Editing an antibody against an Asp23/Gls24 family protein

The target was an Asp23/Gls24 family envelope stress response protein from Clostridia.

Target sequence: MKIMLKKLMKNRNKNRNRKTEKMWKVMNLSDIQGKFEISNDVLISLVSHVLDEIEGLQPGTSSGFARWGRKSIRVKQEDQGVIVEVRVIADYGVAIHKAAEEAVEKISSKIQEITGLKVSEIRIKVEGVNYE

Starting antibody Fv, with heavy (H:) and light (L:) chains each numbered sequentially: VH: DVQLQESGPSLVKPSQTLSLTCSVTGDSITRRDWSWIRKFPGNRLEYMGYVSKNYNTYYNPSLKSRISITRDTSKNQYYLDLNSVTTEDTATYYCANGRLKYWGQGTLVTVSA VL: DIVLTQSPATLSVTPGNSVSLSCRASQSVYVNFHWYQQKSHESPRLLIKFILFPVSGIPSRFSGSGSGTDFTLSINSVETEDFGMYFCQQSESDPFTFGGGTKLEIK

Folding the sequences together gives this model.
Amino acid sequence: MKIMLKKLMKNRNKNRNRKTEKMWKVMNLSDIQGKFEISNDVLISLVSHVLDEIEGLQPGTSSGFARWGRKSIRVKQEDQGVIVEVRVIADYGVAIHKAAEEAVEKISSKIQEITGLKVSEIRIKVEGVNYE
Amino acid sequence: DVQLQESGPSLVKPSQTLSLTCSVTGDSITRRDWSWIRKFPGNRLEYMGYVSKNYNTYYNPSLKSRISITRDTSKNQYYLDLNSVTTEDTATYYCANGRLKYWGQGTLVTVSA
Amino acid sequence: DIVLTQSPATLSVTPGNSVSLSCRASQSVYVNFHWYQQKSHESPRLLIKFILFPVSGIPSRFSGSGSGTDFTLSINSVETEDFGMYFCQQSESDPFTFGGGTKLEIK
């Protein structure tokens, strides 16, 4: 069963800021076909929100205060799905594999829930561990 | 849940040091970064600085020669010291975690002769 | 420092109507942009993180939008409990900075 919502593309300039690959999802609502596109910045905001809620992982940036964003999160939209790469530093005493599993599960779930996009790969790169 | 409460004097004389305590309950102070923020009369908010879970500090450059943020893990408290205050330091002072999700109730500090 | 300019300074609204509050950054803050509410005699309350995402417990009538330098907080069907101050905040560059606030008041 397909739901079609037909909608003309209105703004080709909308996504040129970030080498965003044009990835359109076709939605069919009865006899109407619709299209939408999700920018990489929206996906990065979503991933940032998810990671901000996970205990024991910090952004893998060189800045003093922890901030998620373009230095620690990269997103790529391909035909097979969304690829997410996150660079982190683990807190002292954290079970890194458990924190990474939570990150993968929550990122994948939230992207699919909010955008309907398939997630093909999530890479958690642990770049260090805080020592205390 | 995590709760924060500021304590300290409500009146400080010019040229003295303003010293405030934030008491944290519901979590260990060692697991988070901790911040101080102040709100001036007229609703202007200023981020003052933080102490990280790794004891690193960051201080707003507007305050860096006057400010110190420290913590005491045995008491689960962290502290603000602001030296050489003037009447322009009159504000409501808030403690908060590093991500500014959990806030204390705020304490008004008046700097007056 | 990154300057955040909020407009309008005061917004008068009849409950049930919808409003939009604006915040503009002096340079790009990318996704590191957040909204706070502060009611009278209360501490600031985080509403929206990373431009778009309400914190748990925030009513669905609150939403955020924007990118880069221009951001909007929208409140659909304002309720009497929504009156107070709203502040934007950036976490892209040190020091963190806040906007000057928008006061939402009853018309």

Every structure and binding effect here was predicted from computer models, and none was measured.

We begin with H:R31D + H:R99F. Carrying these edits, the binder was predicted to bind far worse than the starting design. H:Arg31, in CDR-H1, had no steady contact with the target. H:Arg99, in CDR-H3, had packed against the target's Asp52, formed a salt bridge with it, and hydrogen-bonded to its backbone and to Gln58. After the edits, no reliable binding arrangement emerged. Phenylalanine can supply neither the charge nor those side-chain hydrogen bonds, so it is the likelier culprit, though the edits were not separated. The starting sequence remained our working design.

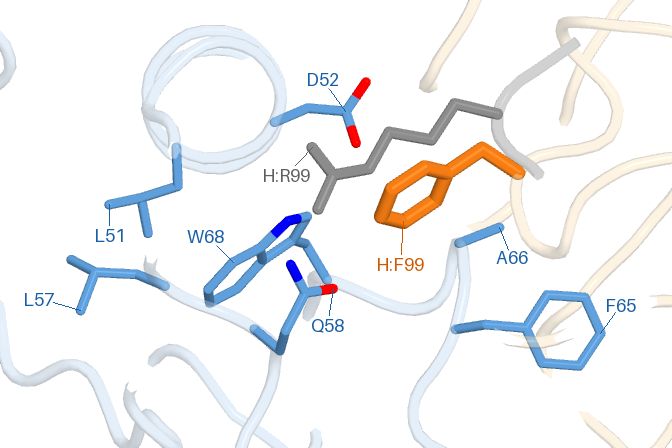
H:R99F is shown with target residues including Asp52 and Gln58, with the old side chain gray, the new one orange and the target's residues blue. In every panel, a dashed line is a polar contact in that particular model; the text counts only contacts that most of the models share.

Round two was L:P54R + L:D94T. Following these edits, the binder was expected to bind more weakly. Position 54, in CDR-L2, only grazed the target's His49 as either proline or arginine. In CDR-L3, L:Asp94 gave up a salt bridge with the target's Arg67, and the threonine settled against Phe65. L:Tyr30 also gained a hydrogen bond to Arg70. Either the lost bridge or the lost proline could have been costly, and we set both edits aside.

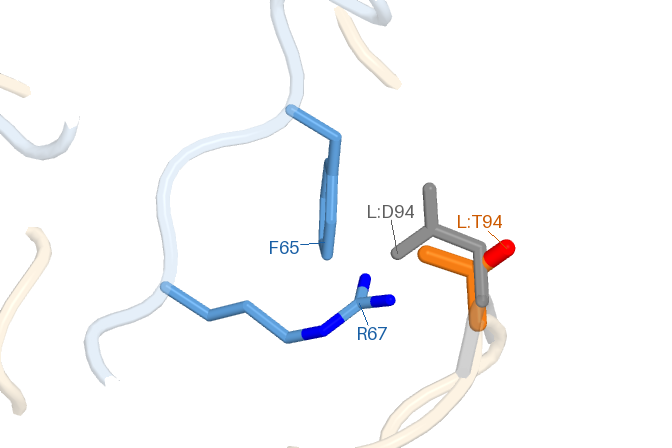
L:D94T is shown with target Phe65 and Arg67.

Next came H:R31T + L:P54W, which impaired predicted binding and was dropped. Heavy position 31 still had no steady partner, and even tryptophan at light position 54 only brushed His49, so the contacts don't explain the result. Notice, though, that this round and the previous one both removed L:Pro54. Proline restricts the backbone, and it may have helped CDR-L2 hold its shape.

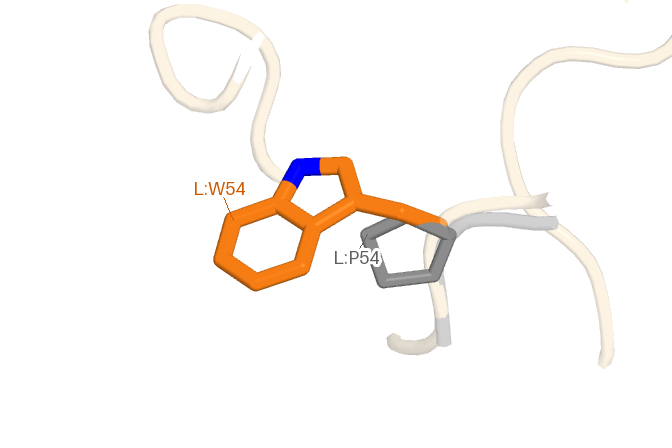
L:P54W is shown with no target residue near enough to draw.

Round four made the single edit L:D94L. Carrying it, the binder was predicted to bind better than the working design, and we kept it. Leucine traded the aspartate's salt bridge with Arg67 for packing against Phe65, in the same target loop. H:Asp33 also came against Phe65, and L:Glu92 took over the pairing with Arg67, while L:Ser91 lost its backbone hydrogen bond there. Plausibly, the aromatic ring gained a hydrophobic neighbor while the arginine still had an acidic partner. Threonine had reached Phe65 too, but it is smaller and more polar, and its effect was entangled with the proline edit.

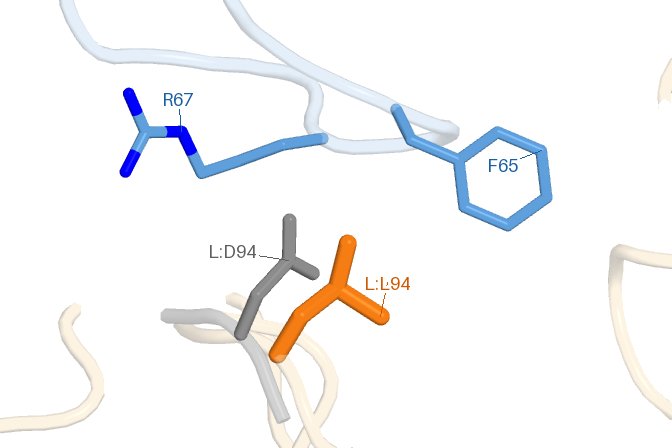
L:D94L is shown with target Phe65 and Arg67.

Then came L:N32F, in CDR-L1. Following this edit, modelled binding was weaker. The asparagine had hydrogen-bonded to the backbone of the target's Trp68. Phenylalanine instead lay against Trp68, Gly69 and Arg70, and the binder shifted on the target. New contacts appeared, including L:Val31 with Asp41, but L:Tyr30 left Ile44, H:Asp33 left Phe65, and H:Asn54 lost its hydrogen bond to Asn130. The ring seems to have been a poor substitute for a small polar group that held the loop's backbone. We kept the asparagine.

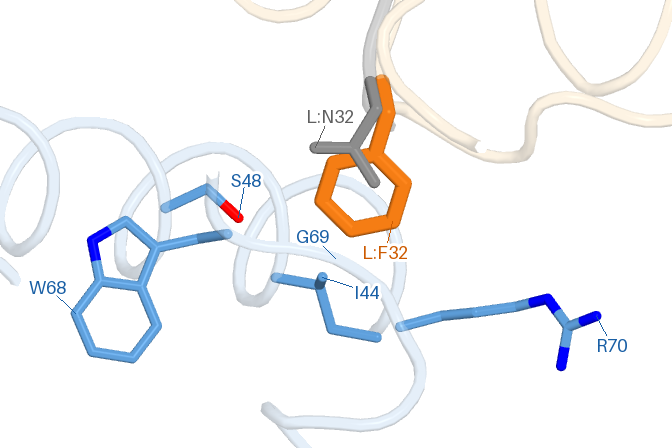
L:N32F is shown with target Trp68, Gly69 and Arg70, with the old binder laid onto the new pose.

Round six, H:R99K + L:F96L, improved predicted binding and became the working design. Lysine retained the arginine's salt bridge, packing and backbone hydrogen bond with Asp52, while giving up hydrogen bonds to Gln58 and the Leu57 backbone. In CDR-L3, leucine at 96 only skimmed Phe65, where phenylalanine had packed. Those losses don't explain a gain, and neither edit can take the credit alone. Still, set beside round one, this suggests that position 99 needed a positive charge more than arginine in particular.

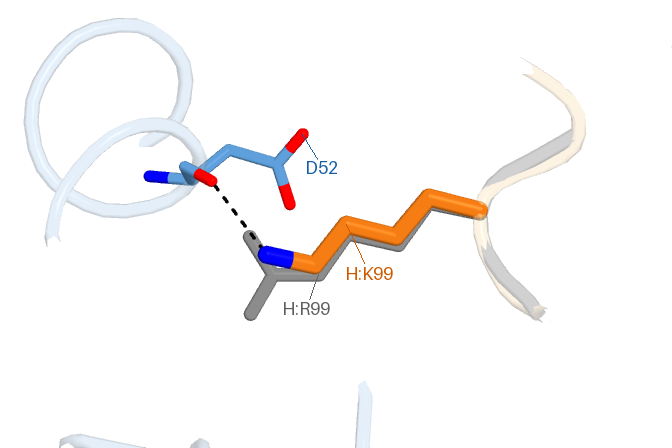
H:R99K is shown with target Asp52, with the old binder laid onto the new pose.

Round seven brought H:N54S + L:Y30F. Carrying these, the binder was expected to bind about like the working design. In CDR-H2, H:Asn54 had packed against Asn130, whereas the shorter serine only brushed Asn130 and Tyr131. In CDR-L1, phenylalanine kept the tyrosine's packing against Ile44, Gly69 and Arg70, although L:Glu92 lost its packing and salt bridge with Arg70. Unless opposing effects cancelled, neither the asparagine's contact nor the tyrosine's hydroxyl mattered much. Neither edit was carried forward.

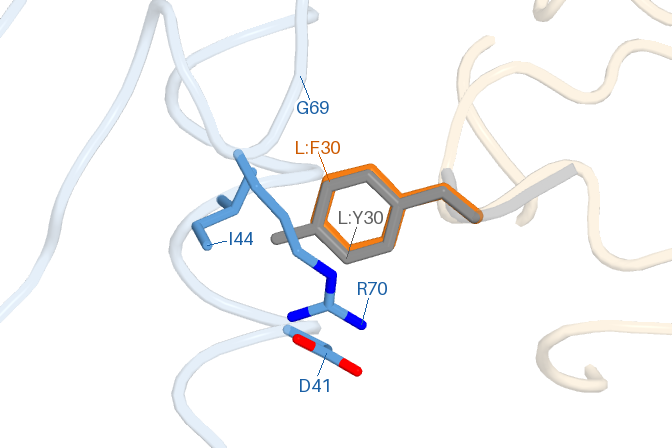
L:Y30F is shown with target Asp41, Ile44, Gly69 and Arg70.

We turn to L:E92D + L:S93D, neighbors in CDR-L3. Following these edits, predicted binding was about as strong as before. The shorter acid at 92 kept the salt bridges with Arg67 and Arg70 and the backbone hydrogen bond to Arg67, but stopped packing against that residue. L:Asp93 only grazed Phe65 and Arg67, and L:Tyr30 came away from Ile44 and Gly69. The arginines apparently accepted either acid at 92, while the extra charge found no firm partner. The working design stood.

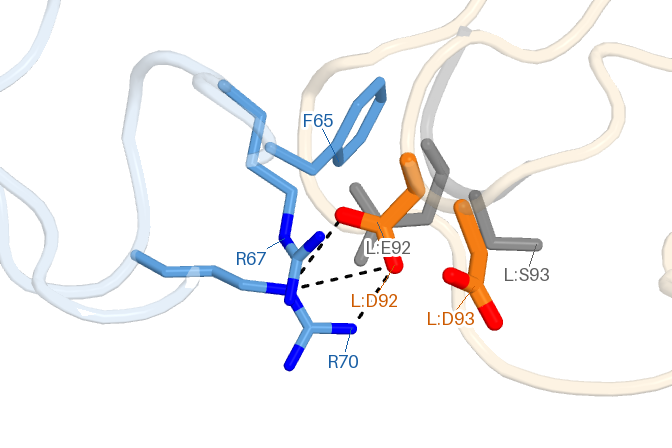
L:E92D + L:S93D is shown with target Phe65, Arg67 and Arg70.

Round nine revisited L:N32F, now alongside the edits from round six. It again impaired predicted binding and was dropped. Once more, the hydrogen bond to the Trp68 backbone gave way to packing along Trp68, Gly69 and Arg70, and the binder moved. L:Tyr30 gained a hydrogen bond to Arg70 but left Ile44 and Gly69, and L:Leu52 left Val42. Seeing this in a second background strengthens the inference that the asparagine helped seat the binder.

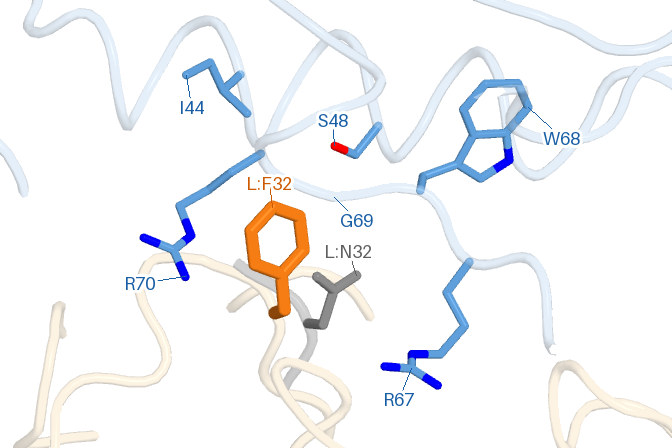
L:N32F is shown with target Arg67, Trp68, Gly69 and Arg70.

Round ten was L:Y30W. Carrying this larger ring, the binder was predicted to bind worse than the working design. Tryptophan preserved the packing against Ile44, Gly69 and Arg70 and even added a hydrogen bond to Asp41, so the contacts offer no clear explanation. Perhaps its bulk fitted less comfortably where tyrosine and phenylalanine had both been tolerated. Tyrosine stayed.

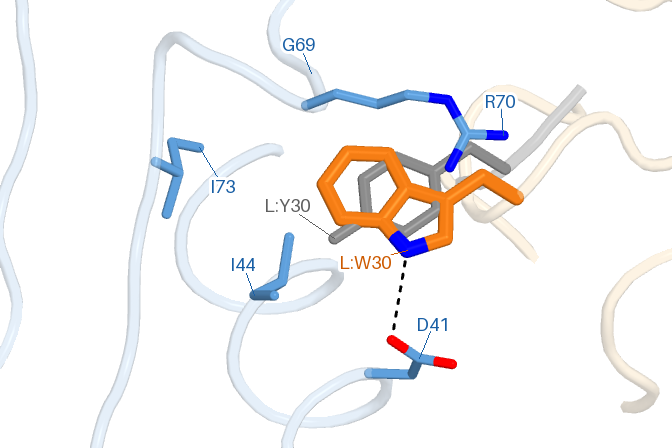
L:Y30W is shown with target Asp41, Ile44, Gly69 and Arg70.

Now consider L:F50Q, in CDR-L2. Following this edit, the binder was expected to bind far more weakly, and we discarded it. Phenylalanine had rested on the target's helix at Ser48, His49 and Asp52. Glutamine packed only against Ser48 and hydrogen-bonded to the His49 backbone. The losses spread: H:Arg32 lost its salt bridge with Glu55, H:Lys99 its hydrogen bond to the Asp52 backbone, and L:Tyr30 its packing on Ile44. The broad, flat ring probably steadied the surrounding interface in a way that a flexible polar side chain could not.

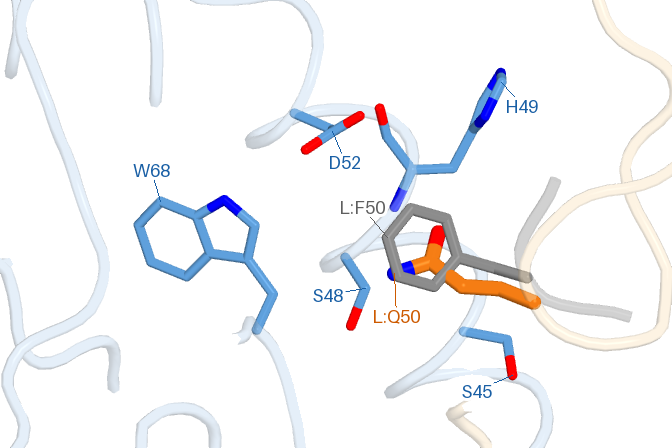
L:F50Q is shown with target Ser45, Ser48, His49, Asp52 and Trp68.

Round twelve, L:F33L, impaired predicted binding and was also left behind. Neither side chain at this CDR-L1 position had steady contact with the target, yet L:Glu92 stopped packing against Arg70. The effect was presumably indirect, with the phenylalanine perhaps supporting the binding loops from within the antibody.

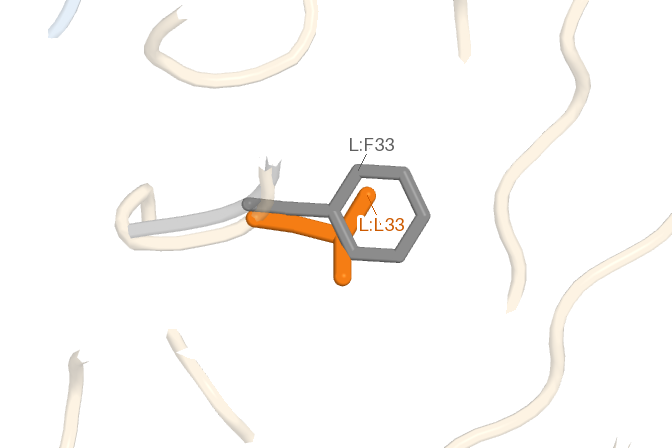
L:F33L is shown with no target residue close enough to draw.

Round thirteen combined L:F53N + L:S91G. Carrying both, the binder was predicted to bind better, and this became the working design. In CDR-L2, L:Phe53 had packed against Met4, Ser45, Leu46 and His49. Asparagine kept the His49 contact and hydrogen-bonded to the Ser45 backbone. Position 91, in CDR-L3, only brushed Phe65 and Arg67 before and after. Elsewhere, H:Lys101 gained a salt bridge with Glu53 and L:Leu52 met Ser45, while L:Tyr30 left Ile44 and Gly69 and L:Glu92 stopped packing on Arg70. The smaller side chains may have let the binder settle more favorably against the helix, but we cannot say which edit was responsible.

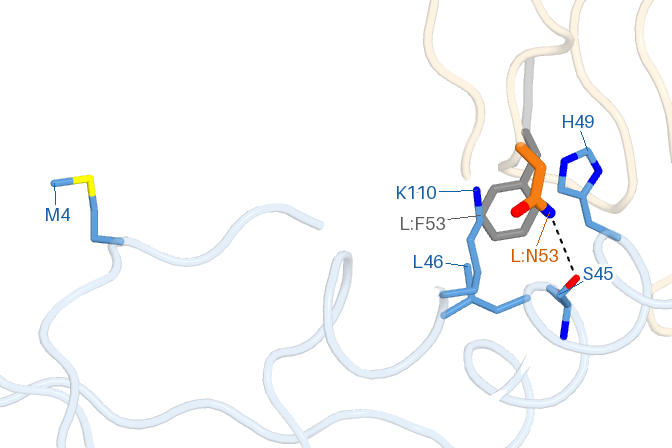
L:F53N is shown with target Met4, Ser45, Leu46, His49 and Lys110.

Round fourteen was H:R32N + L:Y30P. Following these edits, modelled binding was weaker. In CDR-H1, neutral asparagine lost the arginine's salt bridge with Glu55 and found no steady replacement. Proline still packed against Arg70, as tyrosine had. H:Lys53 exchanged its salt bridge with Asp91 for packing against Gln58, L:Val31 left Ser45, and L:Lys49 stopped packing on Asp52. The lost charge pairs are a reasonable explanation, though proline may also have distorted CDR-L1. Neither edit was kept.

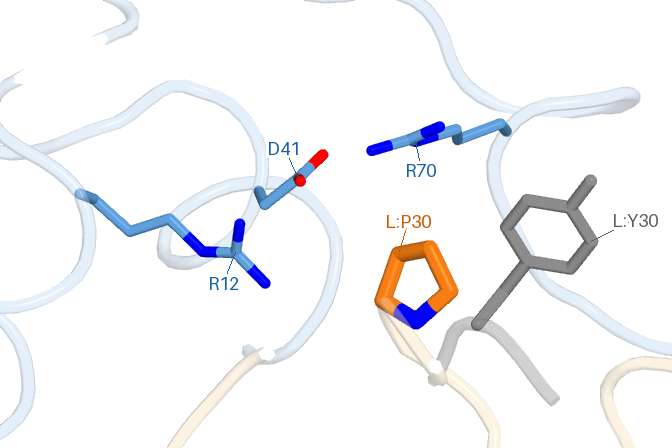
L:Y30P is shown with target Arg12, Asp41 and Arg70.

The best design was therefore the one from round thirteen, carrying H:R99K + L:F53N + L:S91G + L:D94L + L:F96L. It was predicted to bind far better than the start, with a confidently modelled interface.

Its sequence: VH: DVQLQESGPSLVKPSQTLSLTCSVTGDSITRRDWSWIRKFPGNRLEYMGYVSKNYNTYYNPSLKSRISITRDTSKNQYYLDLNSVTTEDTATYYCANGKLKYWGQGTLVTVSA VL: DIVLTQSPATLSVTPGNSVSLSCRASQSVYVNFHWYQQKSHESPRLLIKFILNPVSGIPSRFSGSGSGTDFTLSINSVETEDFGMYFCQQGESLPLTFGGGTKLEIK

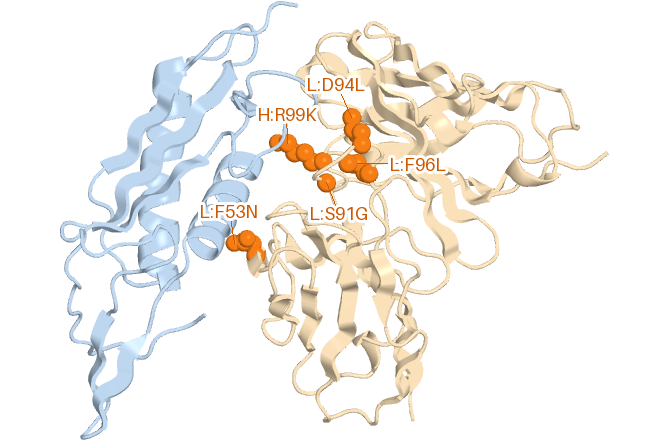
The whole final complex is shown with the target pale blue, the binder pale orange and the side chains that differ from the start as orange spheres.

So what does this target want from a binder? Along its helix, the predictions favor an aromatic ring at L:50, covering Ser48, His49 and Asp52, flanked by hydrophobic L:Val31 and L:Leu52, with room for a small polar residue at L:53. For its acidic residues, they favor positive partners: H:Lys99 and the framework's L:Lys49 at Asp52, L:Lys49 and H:Lys101 at Glu53, H:Arg32 at Glu55, and H:Lys53 at Asp91. Along the loop from Phe65 to Arg70, they favor leucine at L:94 against Phe65, with L:Leu96 alongside, an acid at L:92 for Arg67, asparagine at L:32 for the Trp68 backbone, and tyrosine or phenylalanine at L:30.

The predictions argue against bulky rings at L:32, tryptophan at L:30, glutamine at L:50, and shrinking L:Phe33 despite its lack of steady target contact. More tentatively, since these edits came in pairs, they also discourage removing the charge at H:99 or H:32 and replacing L:Pro54.